User: A lone tyrosine is the only aromatic residue in this helical, heavily charged site on tubulin-specific chaperone A from Gamasina. The binder is an antibody Fv.

Target sequence: MSSKPDPRLRTIKIKSGTVNRLAKEVVAYQKESVREEERLAKMKSEGQEENRIKLQEKVILESQMMIPDCRKRLITAWEELEALLSSEKDLEENEDYISARKILDEAQPQLA

Starting design: VH: EVQLVESGGGLVQPGKSLKLSCEASGFSISSYEFHWVRQAPGRGLESVAYISEDGSTIKYADAVKGRFTVSRDNAKNLLFLQMNILKSEDTAMYYCARQLPAPVYWGQGTMVTVSS VL: DIQMTQSPSSLPASLGDRVTINCQASQDVGDYLNWYQQKPGKAPKLLIYYISSLADGVPSRFSGSGSGRDSSFTISSLESEDIGSYYCQQSIEELWTFGPGTKLEIK

This is the structural model for those sequences.
């Protein structure tokens, strides 16, 4: 059996890894934003110092700015992988190809 | 603040077992992937294990496959590394790390010394 | 398994020098190439992610450039607190791989 993968399959695997990673990052940043907002609300209810509250607000803003950037990277990566799979349909029975298609489908809700 | 604190290290004889823990505070681990990374004295960093958010995907470095088991208890905010059949080459500082979001958070490490 | 290499392995430099460390990956890791600084006895600290993005709180004298196959880490003007070891790392796969490290020393 082959000891070295087809270069096209290696490219598919790397590009699908990029899509998968970016999709997880978008979700992680979104969840972190919710957690940091909850922390801010708790700090305010506890009457913490104004400068500590403003520092927490800055953390939230910086975290929230990561979401549009990460989503933009995801859209680009998603489109590149989709185009690659469309051009390499002769590989469609290969497990790496099938896995990449699954990753595209699962990542699609995060494009919005 | 967000913290990761490793514990459970120590001096053990070859062939024995240790269980390391990583306790997270300031966030819930349930949404995050975690890694165990080790560093032998005077050496570089070596990835040991990976565990996904719900524990459904687990990966091990070849050097530890069949001997180490990673697990998580999301309700208690704990990660674990069960190390069996320890060898002298397992001597290292062991770190747990949360992958996302940036910056990546690392614990301070716990030292494991395997020596007869 | 993705192999990461670094050069040089040891780098003596003077304060104020421009310092460059190179990293190569055996396979293209896309944008998932990161740089860490490690001080003796401390956990690694993320400096650069996505090849060239500065982590929060990292001084602007640090920078990264290149690609997922060939990347560089640069300190524009070396300061005494920059002594330590530097590692490149791929994070595209579930198991990370680190470069062997570069020990930066003031001569």
């Amino acid at each position: 059996m082959s000891s070295k993968p087809d270069p096209r399959l290696r490219t598919i695997k790397i590009k699908s890894g990029t899509v998968n990673r970016l999709a997880k990052e978008v979700v992680a940043y979104q969840k972190e934003s919710v957690r940091e907002e909850e922390r801010l609300a708790k700090m305010k209810s506890e009457g913490q110092e104004e400068n500590r509250i403003k520092l927490q607000e800055k953390v939230i803003l910086e975290s929230q700015m990561m979401i549009p950037d990460c989503r933009k990277r995801l859209i680009t990566a998603w489109e590149e992988l989709e185009a690659l799979l469309s051009s390499e349909k002769d590989l469609e029975e290969n497990e790496d190809y099938i896995s990449a298609r699954k990753i595209l489908d699962e990542a699609q809700p995060q494009l919005a | 603040e967000v913290q990761l604190v490793e514990s459970g290290g120590g001096l053990v004889q070859p062939g024995k077992s240790l269980k390391l823990s990583c306790e997270a505070s300031g966030f819930s681990i349930s949404s995050y992937e975690f890694h165990w990374v080790r560093q032998a004295p005077g050496r570089g960093l070596e990835s040991v294990a990976y565990i996904s958010e719900d524990g459904s995907t687990i990966k091990y470095a070849d050097a530890v496959k069949g001997r180490f088991t990673v697990s998580r208890d999301n309700a208690k905010n704990l990660l674990f590394l069960q190390m069996n059949i320890l060898k002298s080459e397992d001597t290292a500082m062991y770190y747990c790390a949360r992958q996302l979001p940036a910056p990546v958070y690392w614990g301070q490490g716990t030292m494991v010394t395997v020596s007869s | 398994d993705i192999q990461m290499t670094q050069s040089p392995s040891s780098l003596p430099a003077s304060l104020g020098d421009r310092v460059t460390i190179n990293c190569q990956a055996s396979q293209d890791v896309g944008d998932y190439l990161n740089w860490y600084q490690q001080k003796p006895g401390k956990a690694p600290k993320l400096l650069i992610y996505y090849i060239s993005s500065l982590a929060d709180g990292v001084p602007s004298r640090f920078s990264g450039s290149g690609s997922g196959r060939d990347s560089s880490f640069t300190i524009s003007s070396l300061e005494s607190e920059d002594i330590g070891s530097y590692y490149c790392q791929q994070s595209i796969e579930e198991l990370w791989t680190f470069g062997p490290g570069t020990k930066l020393e003031i001569k």

How should I read what follows?

Model: All structures and binding effects here are computed; none is measured. Each candidate is compared with the reference, the best design so far. Numbering is sequential along each chain, rather than following an antibody scheme.

User: What's the predicted verdict on heavy proline 103 to leucine with light aspartate 31 to glutamate?

Model: Favorable: stronger predicted binding, so this becomes the reference. In CDR-H3, heavy Pro103 has no steady contact, whereas leucine reaches target Tyr29. Light Glu31 keeps the aspartate's salt bridge to target Arg73, and heavy Ala102 gains target Met66. Added hydrophobic contact may help, but neither replacement can be credited alone.

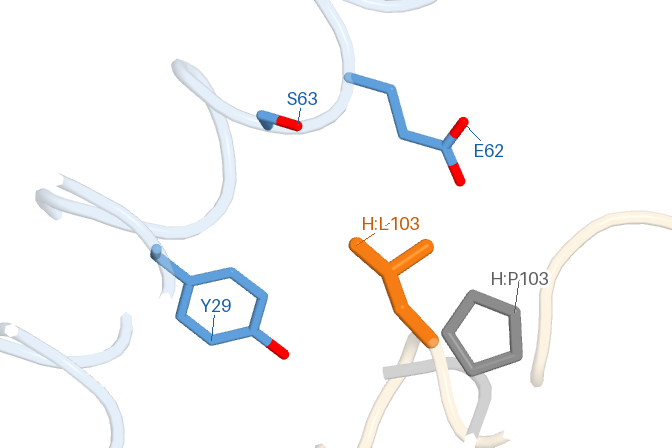
Heavy proline 103 to leucine, with the old side chain gray, the new one orange, and target Tyr29, Glu62 and Ser63 blue. Here and below, any dashes link polar atoms that lie close in one sampled model; only those that persist from model to model count as bonds in the text.

User: Is modelled binding diminished by light serine 91 to aspartate?

Model: Yes, it is predicted to diminish. This CDR-L3 serine only grazes target Arg21. Aspartate gains a backbone hydrogen bond there but no salt bridge, and light Tyr32 loses its bond to target Glu25. An unpaired charge may be costly here.

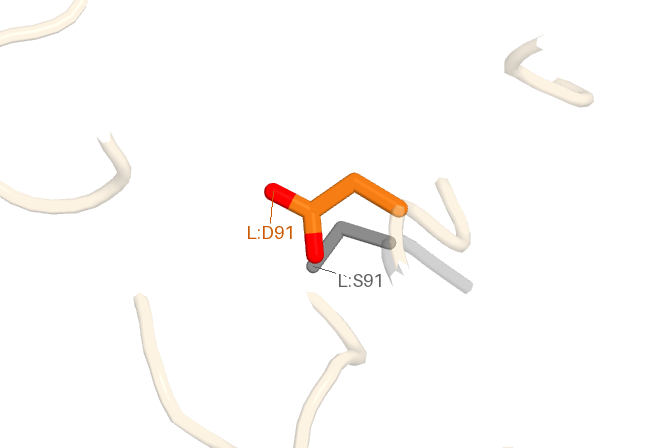
Light serine 91 to aspartate, with no target residue close enough to draw.

User: Would you expect heavy glutamate 33 to glutamine to loosen the hold?

Model: Yes, the modelled hold loosens. Heavy Glu33, in CDR-H1, forms salt bridges with target Arg21 and Lys24, while neutral glutamine finds no steady partner. The pose shifts, and heavy Glu53 also loses target Lys24. The charge seems to matter in this pose.

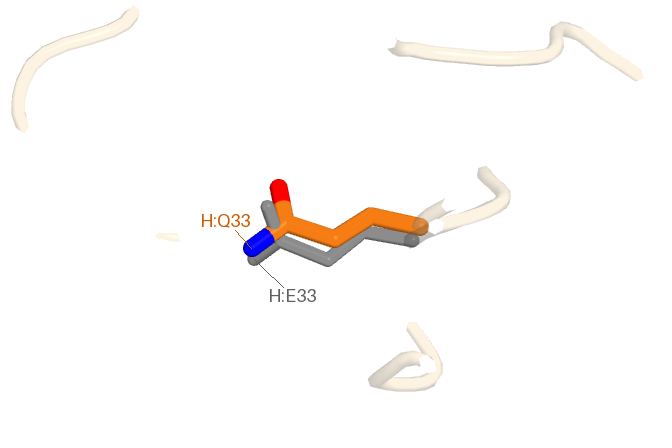
Heavy glutamate 33 to glutamine, with the old binder laid onto the new pose and no target residue near enough to draw.

User: Is predicted binding better after heavy glutamate 33 to arginine with light glycine 30 to phenylalanine, or not?

Model: It is predicted to be far worse. No reliable pose emerges, so the new contacts are unknown. Arginine might repel target Arg21 and Lys24, the glutamate's partners, or phenylalanine might crowd the spot where glycine brushes target Ile14.

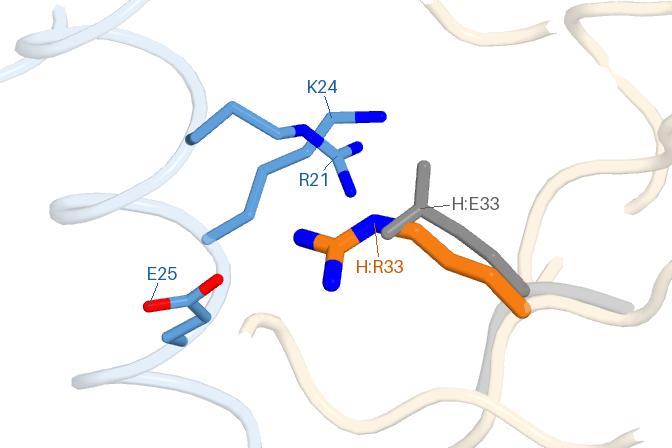
Heavy glutamate 33 to arginine, laid onto the earlier pose beside target Arg21, Lys24 and Glu25.

User: Does heavy leucine 100 to tryptophan make a better predicted binder?

Model: No, a far poorer one in the prediction. Leucine rests against target Glu25 and Tyr29; tryptophan covers target Ala28, Tyr29 and Glu32. However, heavy Ala102 loses target Met66 and heavy Leu103 loses target Tyr29, suggesting that the bulky ring unseats the rest of CDR-H3.

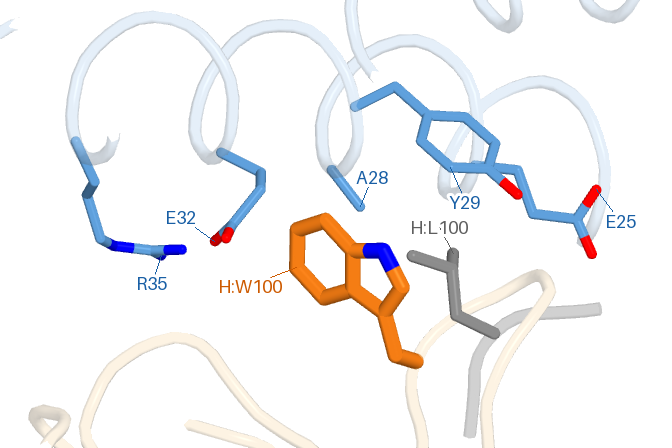
Heavy leucine 100 to tryptophan, with target Glu25, Ala28, Tyr29, Glu32 and Arg35.

User: What's the computed verdict on heavy glutamate 53 to serine?

Model: Unfavorable: much weaker predicted binding. This CDR-H2 glutamate pairs with target Lys24, while the short, neutral serine makes no lasting contact. Heavy Glu33 loses that lysine too, so the two acids may support each other.

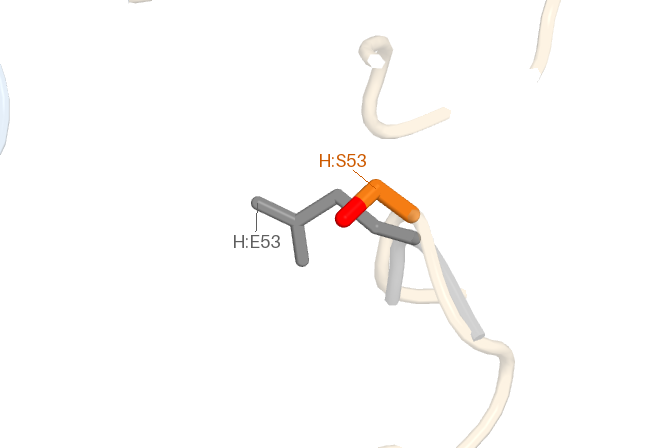
Heavy glutamate 53 to serine, with the old binder laid onto the new pose and no target residue near enough to draw.

User: Is predicted binding diminished by heavy proline 101 to glycine?

Model: No, it is predicted to improve, giving a new reference. Proline leans on target Glu25, while glycine only skims it and Tyr29. Heavy Leu100 gains target Glu32, heavy Leu103 gains target Met66, and light Tyr50 gains target Leu22. A more flexible loop may settle better, though the contacts explain this only partly: heavy Glu33 and Glu53 lose their salt bridges.

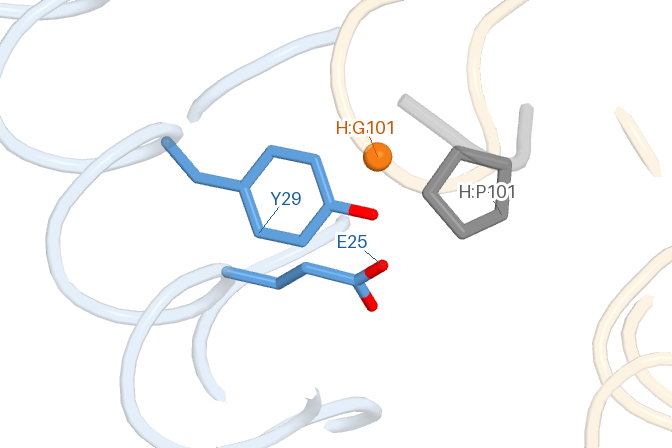
Heavy proline 101 to glycine, with target Glu25 and Tyr29.

User: Would you expect heavy glycine 101 to proline with light aspartate 28 to glutamate to loosen the hold?

Model: Yes, it loosens in the model. Proline regains target Glu25, and light Glu28 rests on target Ile14, which aspartate hardly reaches. But the pose shifts, and heavy Leu100 loses target Glu32. This fits a preference for glycine, although the light replacement may contribute.

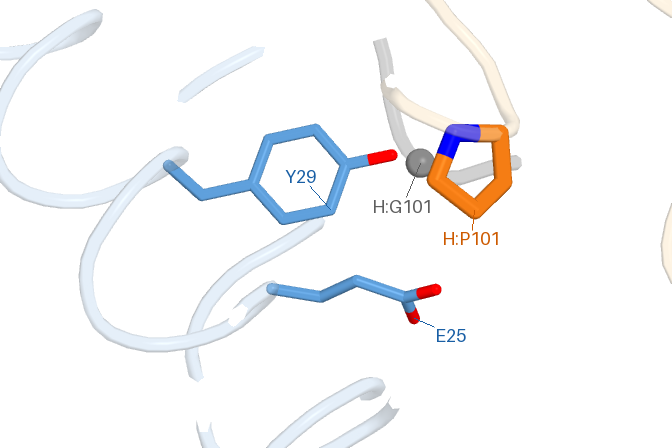
Heavy glycine 101 to proline, with target Glu25 and Tyr29.

User: Is modelled binding better after light isoleucine 92 to tyrosine, or not?

Model: Better, by the prediction, and the reference takes it on. Both residues make a backbone hydrogen bond to target Arg21, and the gain is between light Tyr32 and target Thr18. The ring may help seat the light chain, but its own contacts offer little explanation.

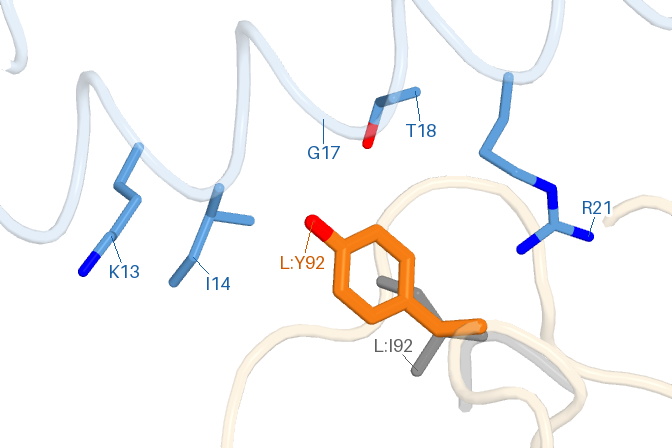
Light isoleucine 92 to tyrosine, with target Lys13, Ile14, Gly17, Thr18 and Arg21.

User: Does heavy leucine 100 to valine with light tyrosine 32 to arginine make a better predicted binder?

Model: No, the predicted binder is much poorer. Valine trades target Glu32 for Ala28 and Tyr29. Light Tyr32, in CDR-L1, covers target Thr18, Arg21, Leu22 and Glu25. Arginine forms a salt bridge with that glutamate, but abandons the threonine and leucine and sits against positive Arg21. Repulsion is plausible, though valine may share the blame.

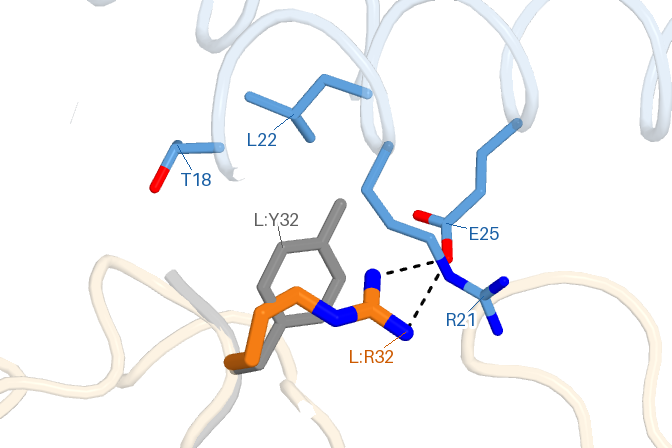
Light tyrosine 32 to arginine, with target Thr18, Arg21, Leu22 and Glu25.

User: What's the predicted verdict on light tyrosine 50 to tryptophan?

Model: Unfavorable: weaker computed binding. This CDR-L2 tyrosine nestles against target Leu22, Cys70 and Arg73 and hydrogen-bonds to target Glu25 and Tyr29. Tryptophan spreads further, onto target Met66 and Asp69, but loses both those bonds. Extra surface apparently cannot replace the hydroxyl.

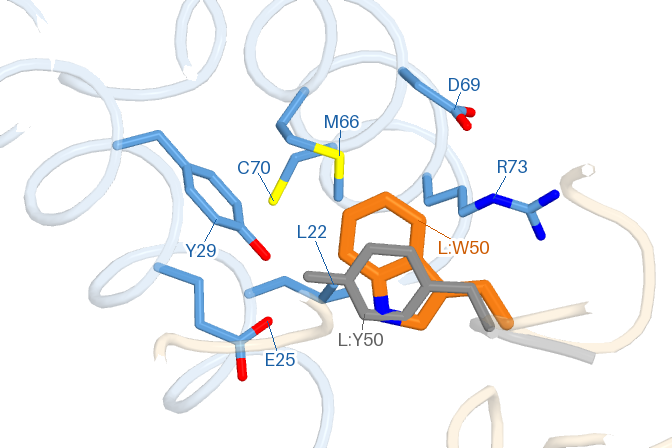
Light tyrosine 50 to tryptophan, with target Leu22, Glu25, Tyr29, Met66 and Arg73.

User: Is computed binding diminished by light serine 52 to asparagine?

Model: No, predicted binding stays about the same, and the reference keeps serine. Both small polar residues hydrogen-bond to target Arg73, so they appear interchangeable.

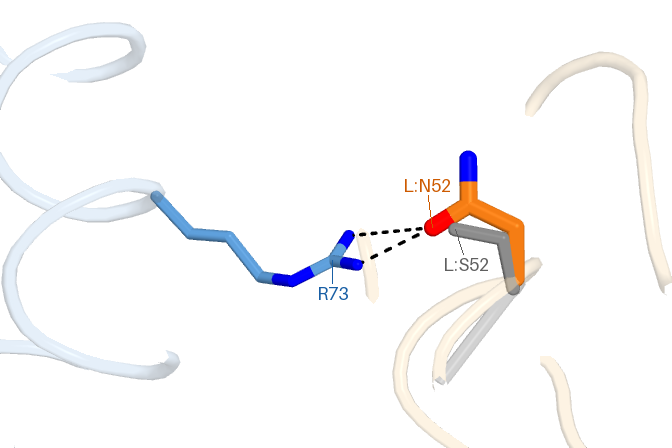
Light serine 52 to asparagine, with target Arg73.

User: Would you expect heavy leucine 100 to isoleucine with light tyrosine 50 to phenylalanine to loosen the hold?

Model: Yes, the predicted hold is far looser. Isoleucine keeps target Glu32 and adds Ala28 and Tyr29. Phenylalanine keeps its ring against target Leu22 and Arg73 but loses Cys70 and all the tyrosine's hydrogen bonds. The missing hydroxyl is a likely cause, though the two replacements cannot be separated.

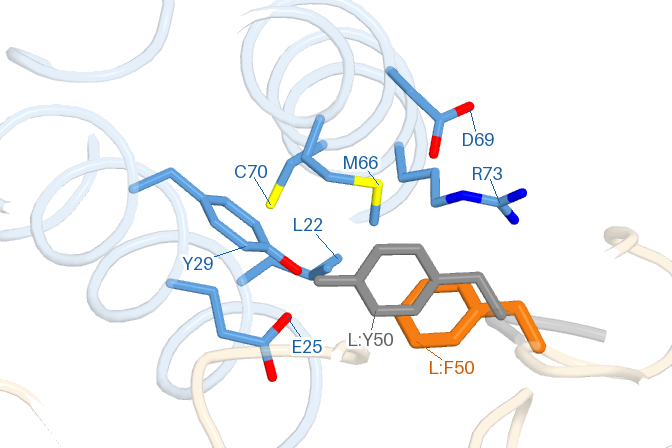
Light tyrosine 50 to phenylalanine, with target Leu22, Glu25, Tyr29, Cys70 and Arg73.

User: Is predicted binding better after light tyrosine 49 to aspartate, or not?

Model: It is far worse in the model. This framework tyrosine lies against target Met66, while aspartate holds no steady contact, and light Tyr50 loses its bond to target Tyr29. A short acid probably makes poor cover for methionine, especially near target Asp69.

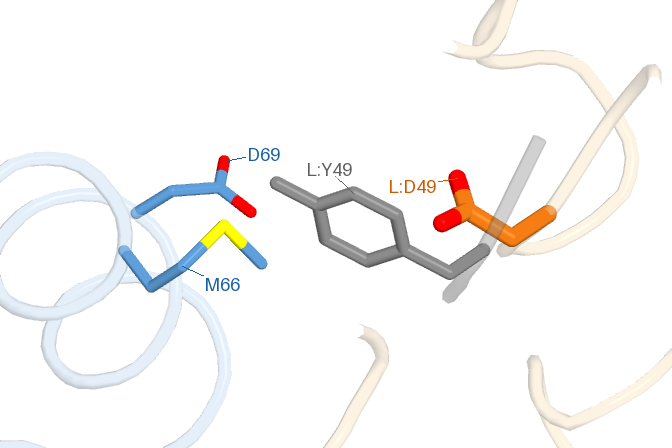
Light tyrosine 49 to aspartate, with target Met66 and Asp69.

User: Does light tyrosine 32 to methionine make a better predicted binder?

Model: Yes, it is the better binder in the prediction and becomes the reference. Methionine keeps target Thr18, Arg21 and Leu22 while giving up the tyrosine's hydrogen bonds to Glu25 and the Leu22 backbone. Target Arg21 loses its backbone bonds with light Ser91 and Tyr92 but regains heavy Glu33. A flexible, uncharged side chain may fit this patch better.

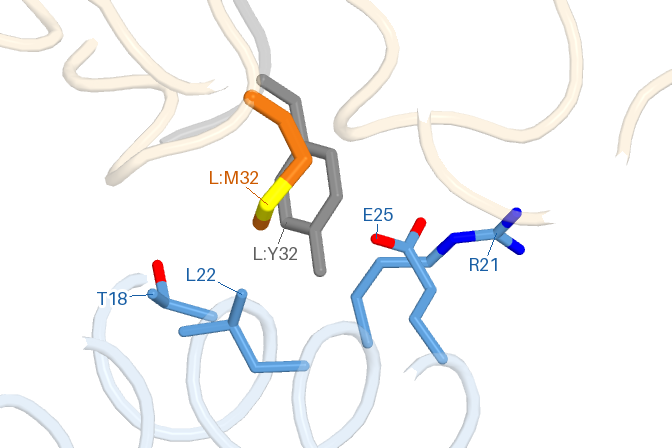
Light tyrosine 32 to methionine, with target Thr18, Arg21, Leu22 and Glu25.

User: What's the modelled verdict on light glutamate 31 to tyrosine?

Model: Indifferent: no real change in predicted binding, so glutamate stays. Tyrosine still lies against target Arg73 but loses the salt bridge and the contact with target Leu22. Meanwhile light Tyr92 gains target Ile14. That gain, or a ring beside arginine, may offset the losses.

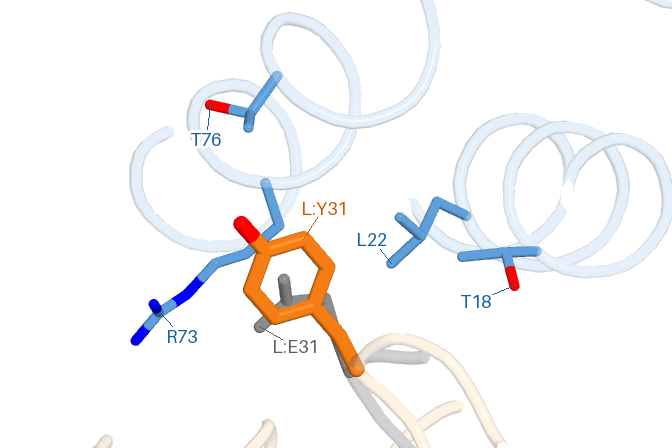
Light glutamate 31 to tyrosine, with target Thr18, Leu22, Arg73 and Thr76.

User: Is predicted binding diminished by light tyrosine 50 to threonine?

Model: Yes, it is predicted to fall sharply. Threonine hydrogen-bonds to target Arg73 but loses target Leu22, Glu25, Tyr29 and Cys70, and light Ser52 loses its bond to that arginine. The position seems to need a hydroxyl held out on a ring.

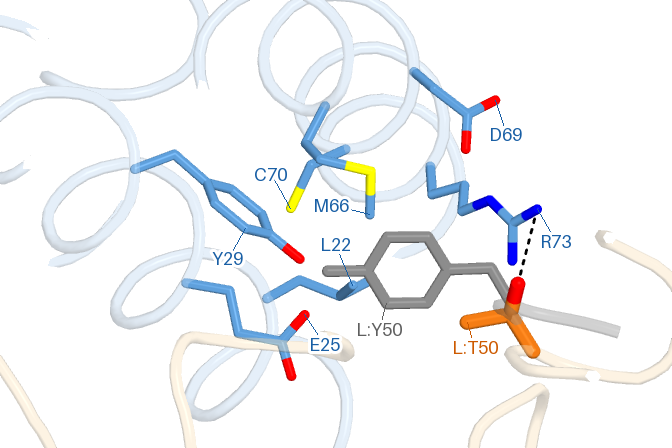
Light tyrosine 50 to threonine, with target Leu22, Glu25, Tyr29, Cys70 and Arg73.

User: Which design comes out best overall?

Model: The one carrying heavy Gly101 and Leu103 with light Glu31, Met32 and Tyr92. It is predicted to bind far better than the start, with a confidently modelled interface.

Final design: VH: EVQLVESGGGLVQPGKSLKLSCEASGFSISSYEFHWVRQAPGRGLESVAYISEDGSTIKYADAVKGRFTVSRDNAKNLLFLQMNILKSEDTAMYYCARQLGALVYWGQGTMVTVSS VL: DIQMTQSPSSLPASLGDRVTINCQASQDVGEMLNWYQQKPGKAPKLLIYYISSLADGVPSRFSGSGSGRDSSFTISSLESEDIGSYYCQQSYEELWTFGPGTKLEIK

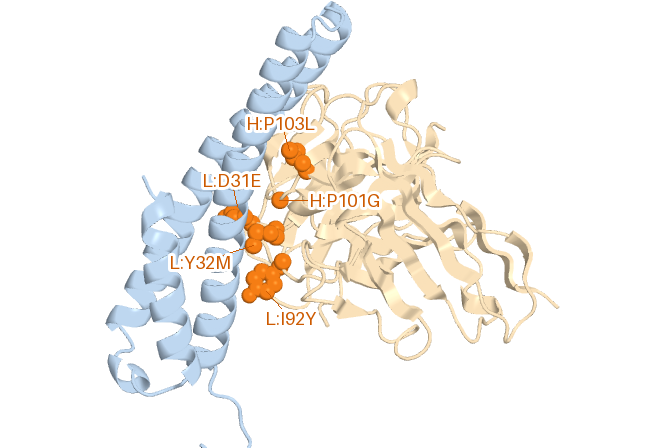
The final complex, with the target pale blue, the binder pale orange, and side chains that differ from the start as orange spheres.

User: What does this target want from a binder?

Model: The predictions favor hydrophobic cover around target Tyr29 and Met66, supplied by heavy Leu100, heavy Leu103 and light Tyr49, with flexible glycine at heavy 101. Light 50 favors tyrosine, whose ring meets target Leu22, Cys70 and Arg73 while its hydroxyl reaches Glu25 and Tyr29. Methionine suits light 32, over target Thr18, Arg21 and Leu22, and tyrosine suits light 92, beside target Ile14, Gly17 and Thr18.

They also favor glutamate at heavy 33, facing target Arg21, and at heavy 53, although the latter's salt bridge is absent from the final model. Around target Arg73 there is some freedom: light 31 accepts glutamate or tyrosine, and light 52 serine or asparagine.

The predictions argue against tryptophan at heavy 100, aspartate at light 49 or 91, and giving up either the ring or the hydroxyl at light 50. Arginine near target Arg21 also looks unfavorable, though it appears only in paired replacements.